# Tuning an antibody Fv against an ArsR/SmtB family regulator

The starting design is an antibody Fv that sits on its target mainly through CDR-H2 and CDR-L3. The target is a metalloregulator ArsR/SmtB family transcription factor from Ectobacillus ponti. All structures and effects described here come from a structural model, so they are plausible predictions that nobody has verified by measurement.

Target: MMEEYYAAEIQYVEGADILKALGHPIRLHLVNLLLKEGKANVKTLHTKLDLPQSTVSLHLAKLRYHNLVKGTRSGLEMYYEIADERISKIIKSIG

Starting Fv: VH: QVQLQESGPGLVKPSQTLSLTCTVSGGSLTDEGSYWSWIRQPPGKGLEWIGVIDYEATIIYSPSLKSRVSISWDTSKNQFSLKLSSVTPADTAVYYCARGLHIGGAFYFDYWGQGTMVTVSS VL: QSALTQPPSVSGTPGQSVTISCAGANNDVGLVKYASWYQQLPGTAPKLMIYKVSIRASGIPDRFSGSKSGNTASLTISGLQAEDEADYYCASLEKILRPVFGTGTKLTVL

The two are predicted to dock like this:
Amino acid sequence: MMEEYYAAEIQYVEGADILKALGHPIRLHLVNLLLKEGKANVKTLHTKLDLPQSTVSLHLAKLRYHNLVKGTRSGLEMYYEIADERISKIIKSIG
Amino acid sequence: QVQLQESGPGLVKPSQTLSLTCTVSGGSLTDEGSYWSWIRQPPGKGLEWIGVIDYEATIIYSPSLKSRVSISWDTSKNQFSLKLSSVTPADTAVYYCARGLHIGGAFYFDYWGQGTMVTVSS
Amino acid sequence: QSALTQPPSVSGTPGQSVTISCAGANNDVGLVKYASWYQQLPGTAPKLMIYKVSIRASGIPDRFSGSKSGNTASLTISGLQAEDEADYYCASLEKILRPVFGTGTKLTVL
């Protein structure tokens, strides 16, 4: 049984990590687009955002490192989707 | 106080690659919220933003130049660089490097280098 | 063509007020909400005057003010002085975090 005090502290550490990982305009745009699309590859993301593929890949990697998105290989393509259910609430609260 | 200084050749031949370096002092390229841009101004004409590299290595280019432009940095030297390929006389301009900030929903250029004239001619 | 259009020139006499407009293009809703203004004296680099529409940069006199209405940002210079003679550029963000400069305005002090 984890004590309620320790559970609250862990939540603040995780929350800070999530907010740091979302703390870039490109990453917020990516997350919002993934919420809308459900699942997308880099080609779709960079085309819809009008950003270089390398820029999109860089920021997807930062999101994946923090477990906010996950990649699934399908054929020759890597598809990304939101991996943390809290993301949609955070994005909705920002407006 | 942040200072920026452009360096590179003042004369480039058509079809070659224009290469410039901006040396930054009084601040670090990786300072949070900082955006390091190249901007140019043809003689007698207006300012044109070329592209940026930011504190997290995010790179964004002007759509009109994206096929010919490359921006990179060397954080150990506190320098960022511009390469513009396949130049023509239309690329003749004063080239500026500038620091941008993206804070509180604003994006603006608060420090500028003095500019360097690059002429593209045979 | 630039997405931000400014008049090519404006003029005024010392002590008067002048206003320089910066109009966003069609369908660029919200383009000017990030407006910033730069003064460029002959032969020098631009200098930041105003950012986020109306906030003066450090050391800028309060006779320089910024505003917006609809998709047009404005720079107003009151108490015009000879030293204000320069080129003025607005800038803002296009969608997806790309700065764009206005076409530029030459201010002449008569």

H: and L: mark the antibody's heavy and light chains, and unprefixed residues belong to the target. Numbering runs sequentially along each chain.

In CDR-H2, H:Asp54, H:Tyr55 and H:Thr58 gather around His24, a target loop residue. H:Glu56 forms salt bridges with Arg27 and Lys62, and the H:Ile59 backbone hydrogen-bonds to Thr55. Framework H:Lys66 and CDR-L3's L:Arg98 both pair with Asp50, while L:Leu97 rests against Ile26.

Each design is compared with the parent sequence, meaning the best one so far.

## Design 1: H:T58P

H:Thr58 hydrogen-bonds to His24 and His59 and packs against His24. With proline here, predicted affinity decreases sharply, and the model finds no reliable binding pose. Proline lacks both the hydroxyl and the backbone NH, and its ring may distort CDR-H2.

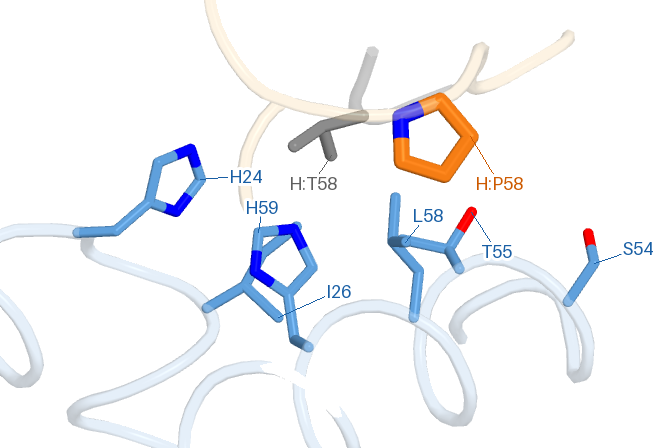
H:T58P near target His24, Thr55 and His59, with the old side chain gray, the new one orange and target residues blue. Only one of the repeated predictions is pictured each time, with dashes for its possible hydrogen bonds; some don't hold up in repeat predictions, and the text doesn't count them.

## Design 2: H:I60V

H:Ile60, in CDR-H2, lies against Leu51. Shortened to valine, it scores about level with the parent sequence, which stays in place. Valine still reaches Leu51, so the extra carbon of isoleucine seems dispensable.

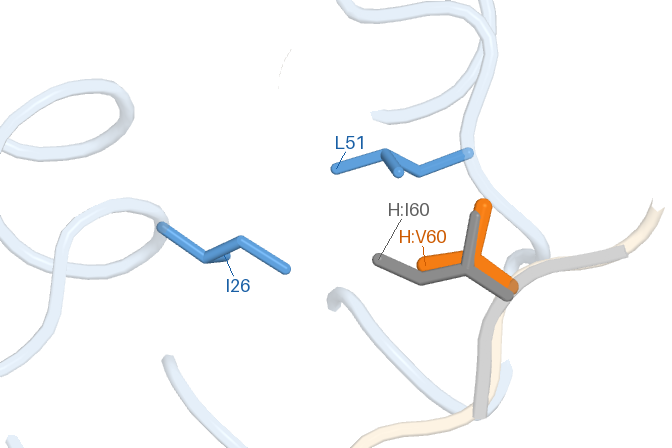
H:I60V beside target Ile26 and Leu51.

## Design 3: H:T58S

This substitution removes the methyl group from the threonine that contacts His24 and His59. Predicted affinity increases, and this becomes the parent sequence. Serine keeps the hydrogen bond to His59 but gives up the His24 contacts. A smaller hydroxyl side chain may fit this spot more comfortably, though the contacts alone don't explain the gain.

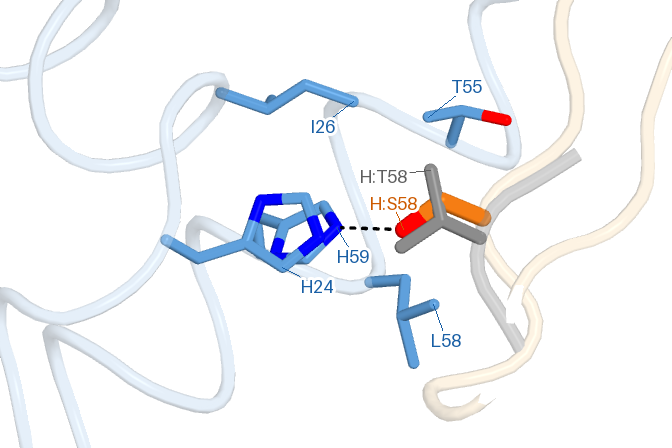
H:T58S among target His24, Thr55 and His59.

## Design 4: H:A57G, L:I96P/P99S

H:Ala57 grazes Leu58, L:Ile96 packs against His29 and Leu49, and L:Pro99 has no stable target contact. The predicted effect is negative. H:Gly57 still grazes Leu58 and L:Ser99 makes no lasting contact, while L:Pro96 only brushes Pro25 and His29. Lost CDR-L3 packing is a likely cause, although the other substitutions could alter loop flexibility.

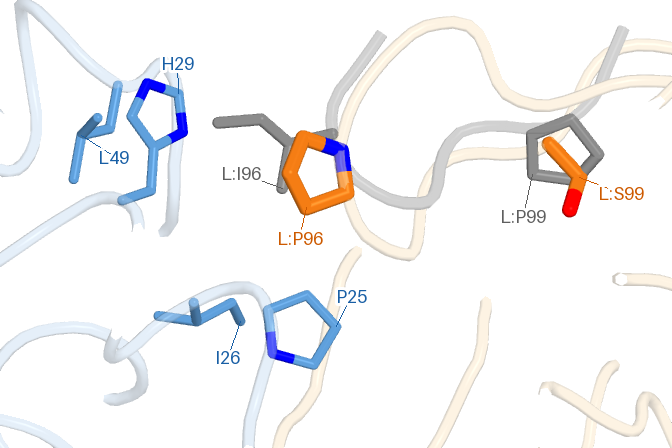
L:I96P/P99S with target Pro25, Ile26, His29 and Leu49.

## Design 5: H:D31E/I60V/F107Y, L:I96L

H:Asp31 (CDR-H1) and H:Phe107 (CDR-H3) have no steady partners on the target. H:Ile60 touches Leu51, and L:Ile96 touches His29 and Leu49. The combination scores above the parent sequence, and all four substitutions carry forward.

L:Leu96 now packs against Pro25, Ile26 and His29. L:Arg98 adds packing on Asp50 and recovers its hydrogen bond to that residue's backbone. H:Val60 stays on Leu51, and H:Glu31 and H:Tyr107 remain unengaged. Leucine's different branching may seat CDR-L3 better, but its contribution isn't isolated.

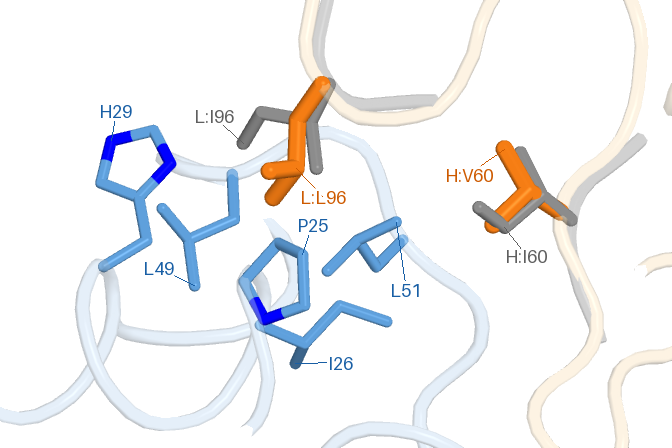
L:I96L and H:I60V near target Pro25, Ile26, His29 and Leu51.

## Design 6: L:R98G

L:Arg98 holds Asp50 through a salt bridge, packing and a hydrogen bond to its backbone. Replacing it with glycine decreases predicted affinity. Those contacts disappear, and H:Tyr55 and H:Glu56 also stop packing on His24. The long, positively charged side chain probably anchors the acidic target loop and helps steady the whole Fv.

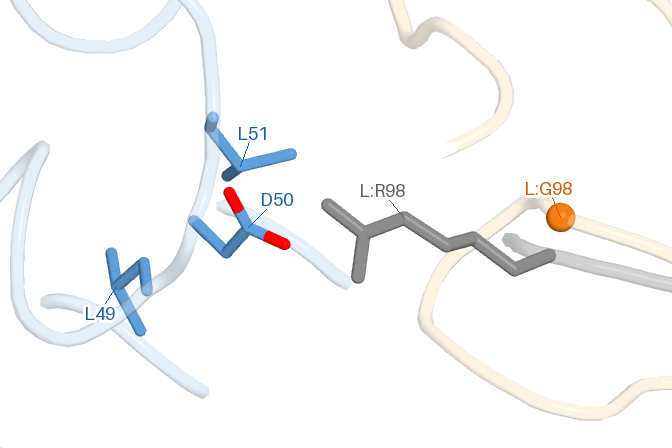
L:R98G by target Leu49, Asp50 and Leu51.

## Design 7: L:L93G

L:Leu93 is in CDR-L3 but has no regular contact with the target. Predicted affinity is essentially unchanged, and the substitution is not kept. Glycine makes no contact either, which fits a position with little direct role at the interface.

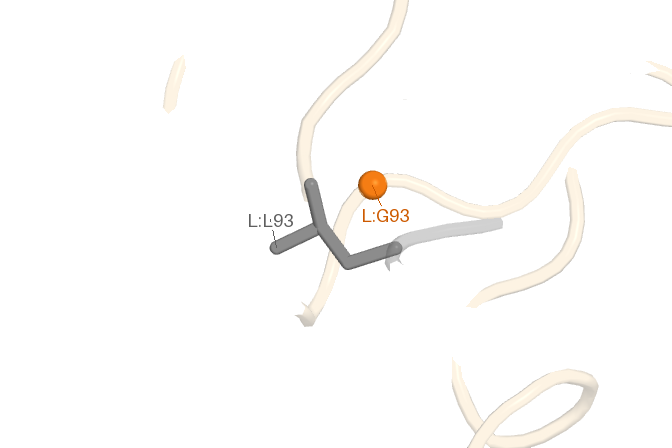
L:L93G, with no target residue close enough to draw.

## Design 8: H:A57G/S58T/I103V, L:L96P

H:Ala57 skims Leu58, H:Ser58 hydrogen-bonds to His59, and H:Ile103 in CDR-H3 has no steady contact. L:Leu96 covers Pro25, Ile26 and His29. This design scores far below the parent sequence.

H:Thr58 bonds to and packs against both His24 and His59, and L:Leu97 picks up His24 and Pro25. However, L:Pro96 hardly reaches leucine's former partners, H:Tyr55 and H:Glu56 lose their His24 packing, and L:Arg98 loses its backbone hydrogen bond. Contacts at H:57 and H:103 are unchanged. Proline is again a suspect, but it again comes with H:A57G, and threonine has already scored below serine.

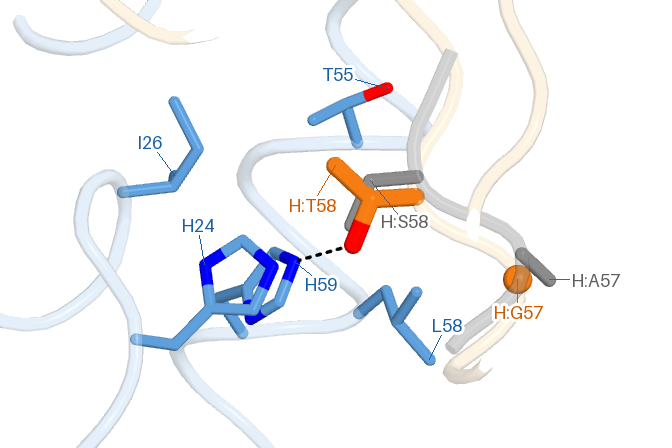
H:A57G/S58T near target His24, Leu58 and His59.

## Design 9: H:S58M

Here methionine alone replaces the serine that hydrogen-bonds to His59. The predicted effect is strongly negative, with no dependable pose to inspect. Methionine has no hydroxyl and is much longer, so it probably both forfeits the bond and crowds the site.

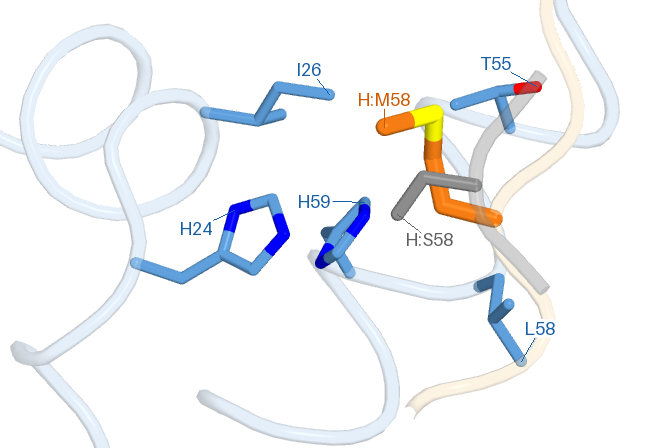
H:S58M amid target His24, Ile26, Thr55 and His59.

## Design 10: H:Y55K/S58F, L:L96V/L97A

All four original residues touch the target: H:Tyr55 at His24, H:Ser58 at His59, L:Leu96 at Pro25, Ile26 and His29, and L:Leu97 at Ile26. Predicted affinity decreases steeply, and the model cannot place the Fv with confidence. Phenylalanine at H:58 could be enough, given the methionine result. Losing the tyrosine ring and trimming both leucines may contribute too.

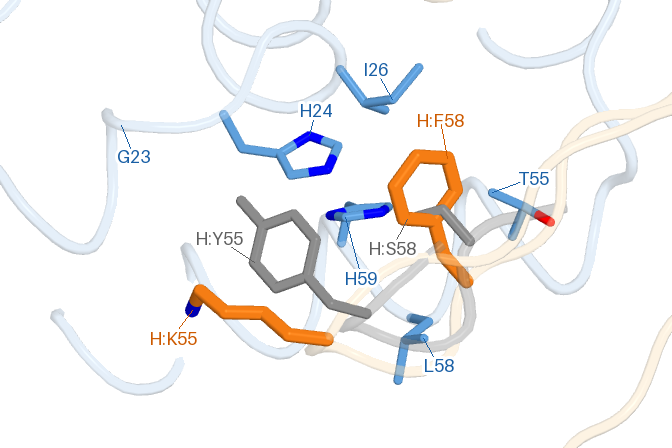
H:Y55K/S58F around target Gly23, His24 and His59.

## Design 11: H:S34A/H102M/I103T

H:Ser34 (CDR-H1) and H:Ile103 make no persistent target contact, and H:His102 (CDR-H3) just brushes Pro25. Together the substitutions increase predicted affinity, giving a new parent sequence. H:Met102 touches Pro25 just as lightly, and H:Ala34 and H:Thr103 stay unengaged. The contacts don't account for the gain, which might come from a change in loop shape.

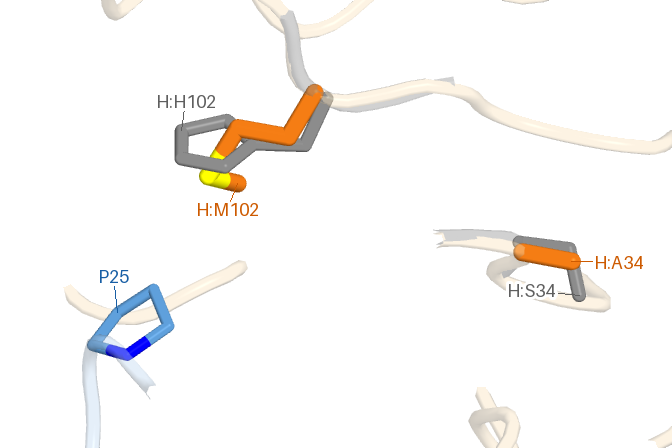
H:S34A/H102M with target Pro25.

## Design 12: H:A57S/Y61H, L:R98L

In the current parent sequence, H:Ala57 grazes Leu58, H:Tyr61 packs against Pro52, and L:Arg98 hydrogen-bonds to the Asp50 backbone. The predicted effect is large and negative.

H:Ser57 keeps the light touch and H:Ser58 gains packing on His59, but neither H:His61 nor L:Leu98 holds a target contact. Leucine cannot donate arginine's side-chain hydrogen bond, and histidine offers Pro52 a smaller ring. Weakening both holds on this target loop plausibly explains the drop.

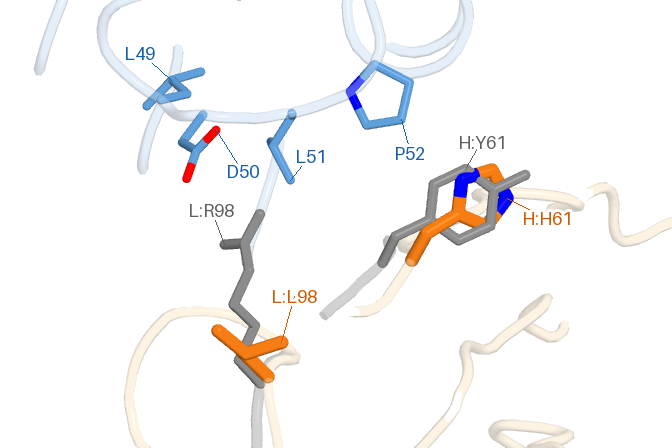
L:R98L and H:Y61H near target Asp50, Leu51 and Pro52.

## Design 13: H:Y55F/S58R/V60I

These CDR-H2 substitutions replace the tyrosine on His24, the serine bonded to His59 and the valine on Leu51. The result scores far below the parent sequence and yields no trustworthy pose. Isoleucine and valine were interchangeable at H:60 earlier, so bulky arginine at H:58 is the likelier cause. Removing the tyrosine hydroxyl may also matter.

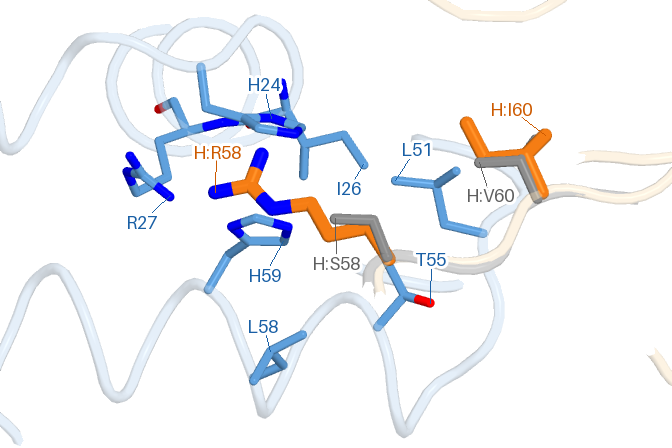
H:S58R/V60I laid onto the earlier design's pose, with target His24, Arg27, Leu51 and His59.

## Design 14: L:L97Q

L:Leu97 makes a hydrophobic contact with Ile26. With glutamine in its place, predicted affinity decreases. The new side chain scarcely meets Ile26, and although H:Met102 now packs on Pro25, H:Tyr55 and H:Glu56 lose their packing on His24. A polar amide is probably a poor partner for the aliphatic surface of Ile26.

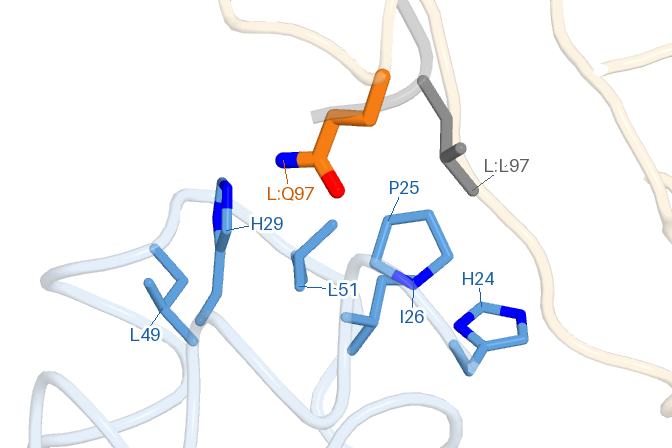
L:L97Q near target His24, Pro25 and Ile26.

## Design 15: H:Y35F/Y55F/I59K, L:R98I

H:Tyr35 (CDR-H1) lightly touches His24 and Pro25, and H:Tyr55 packs on His24. H:Ile59 bonds through its backbone to Thr55, and L:Arg98 bonds to the Asp50 backbone. This set scores far below the parent sequence.

H:Lys59 preserves the Thr55 bond, which needs only the main chain. Both phenylalanines and L:Ile98 lack steady contacts. Losing arginine probably hurts, as in design 6, but its share can't be separated from those of the other substitutions.

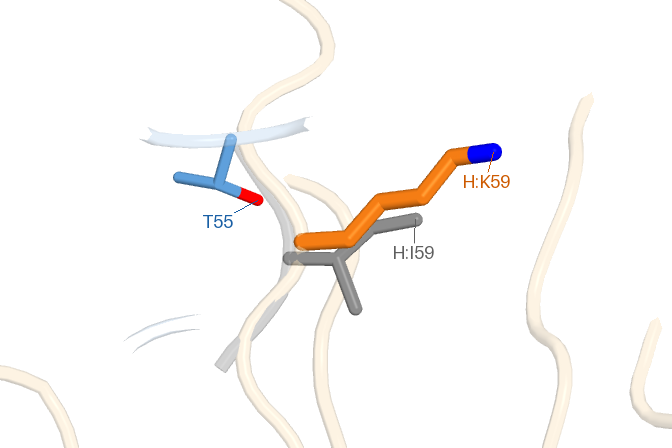
H:I59K beside target Thr55.

## The final design and what this target wants

Design 11 is the best overall. It carries H:D31E/S34A/T58S/I60V/H102M/I103T/F107Y and L:I96L, scores far above the starting Fv, and has a confidently predicted interface.

Final Fv: VH: QVQLQESGPGLVKPSQTLSLTCTVSGGSLTEEGAYWSWIRQPPGKGLEWIGVIDYEASIVYSPSLKSRVSISWDTSKNQFSLKLSSVTPADTAVYYCARGLMTGGAYYFDYWGQGTMVTVSS VL: QSALTQPPSVSGTPGQSVTISCAGANNDVGLVKYASWYQQLPGTAPKLMIYKVSIRASGIPDRFSGSKSGNTASLTISGLQAEDEADYYCASLEKLLRPVFGTGTKLTVL

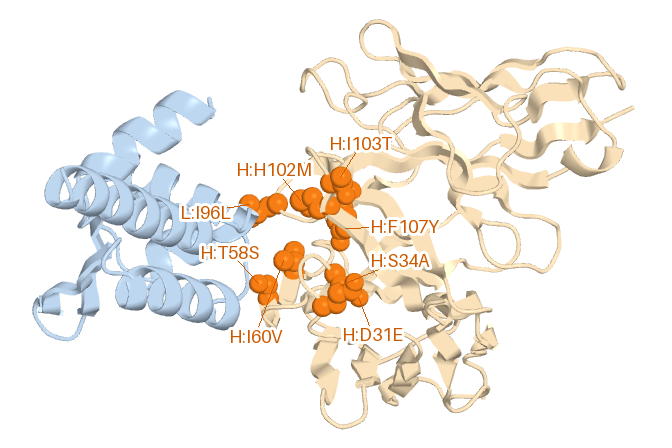
The whole final complex, with the target pale blue, the binder pale orange and side chains that differ from the start as orange spheres.

The predictions favor a small hydroxyl side chain at H:58, facing His59, with serine ahead of threonine. Around it, the best design keeps H:Asp54 and H:Tyr55 on His24, H:Glu56 paired with Arg27 and Lys62, and the H:59 backbone bonded to Thr55. These neighbors were never changed on their own, so their individual value is less certain.

At the target's Asp50–Pro52 loop, the model favors arginine at L:98 and accepts either valine or isoleucine at H:60 against Leu51. H:Lys66 and H:Tyr61 complete that grip. Nearby, leucine suits L:97 against Ile26, and it appears to suit L:96, which finishes against His29 and Leu51.

The changes to avoid, on these predictions, are proline or bulky residues at H:58, glycine or aliphatic replacements for L:Arg98, a polar residue such as glutamine at L:97, and probably proline at L:96.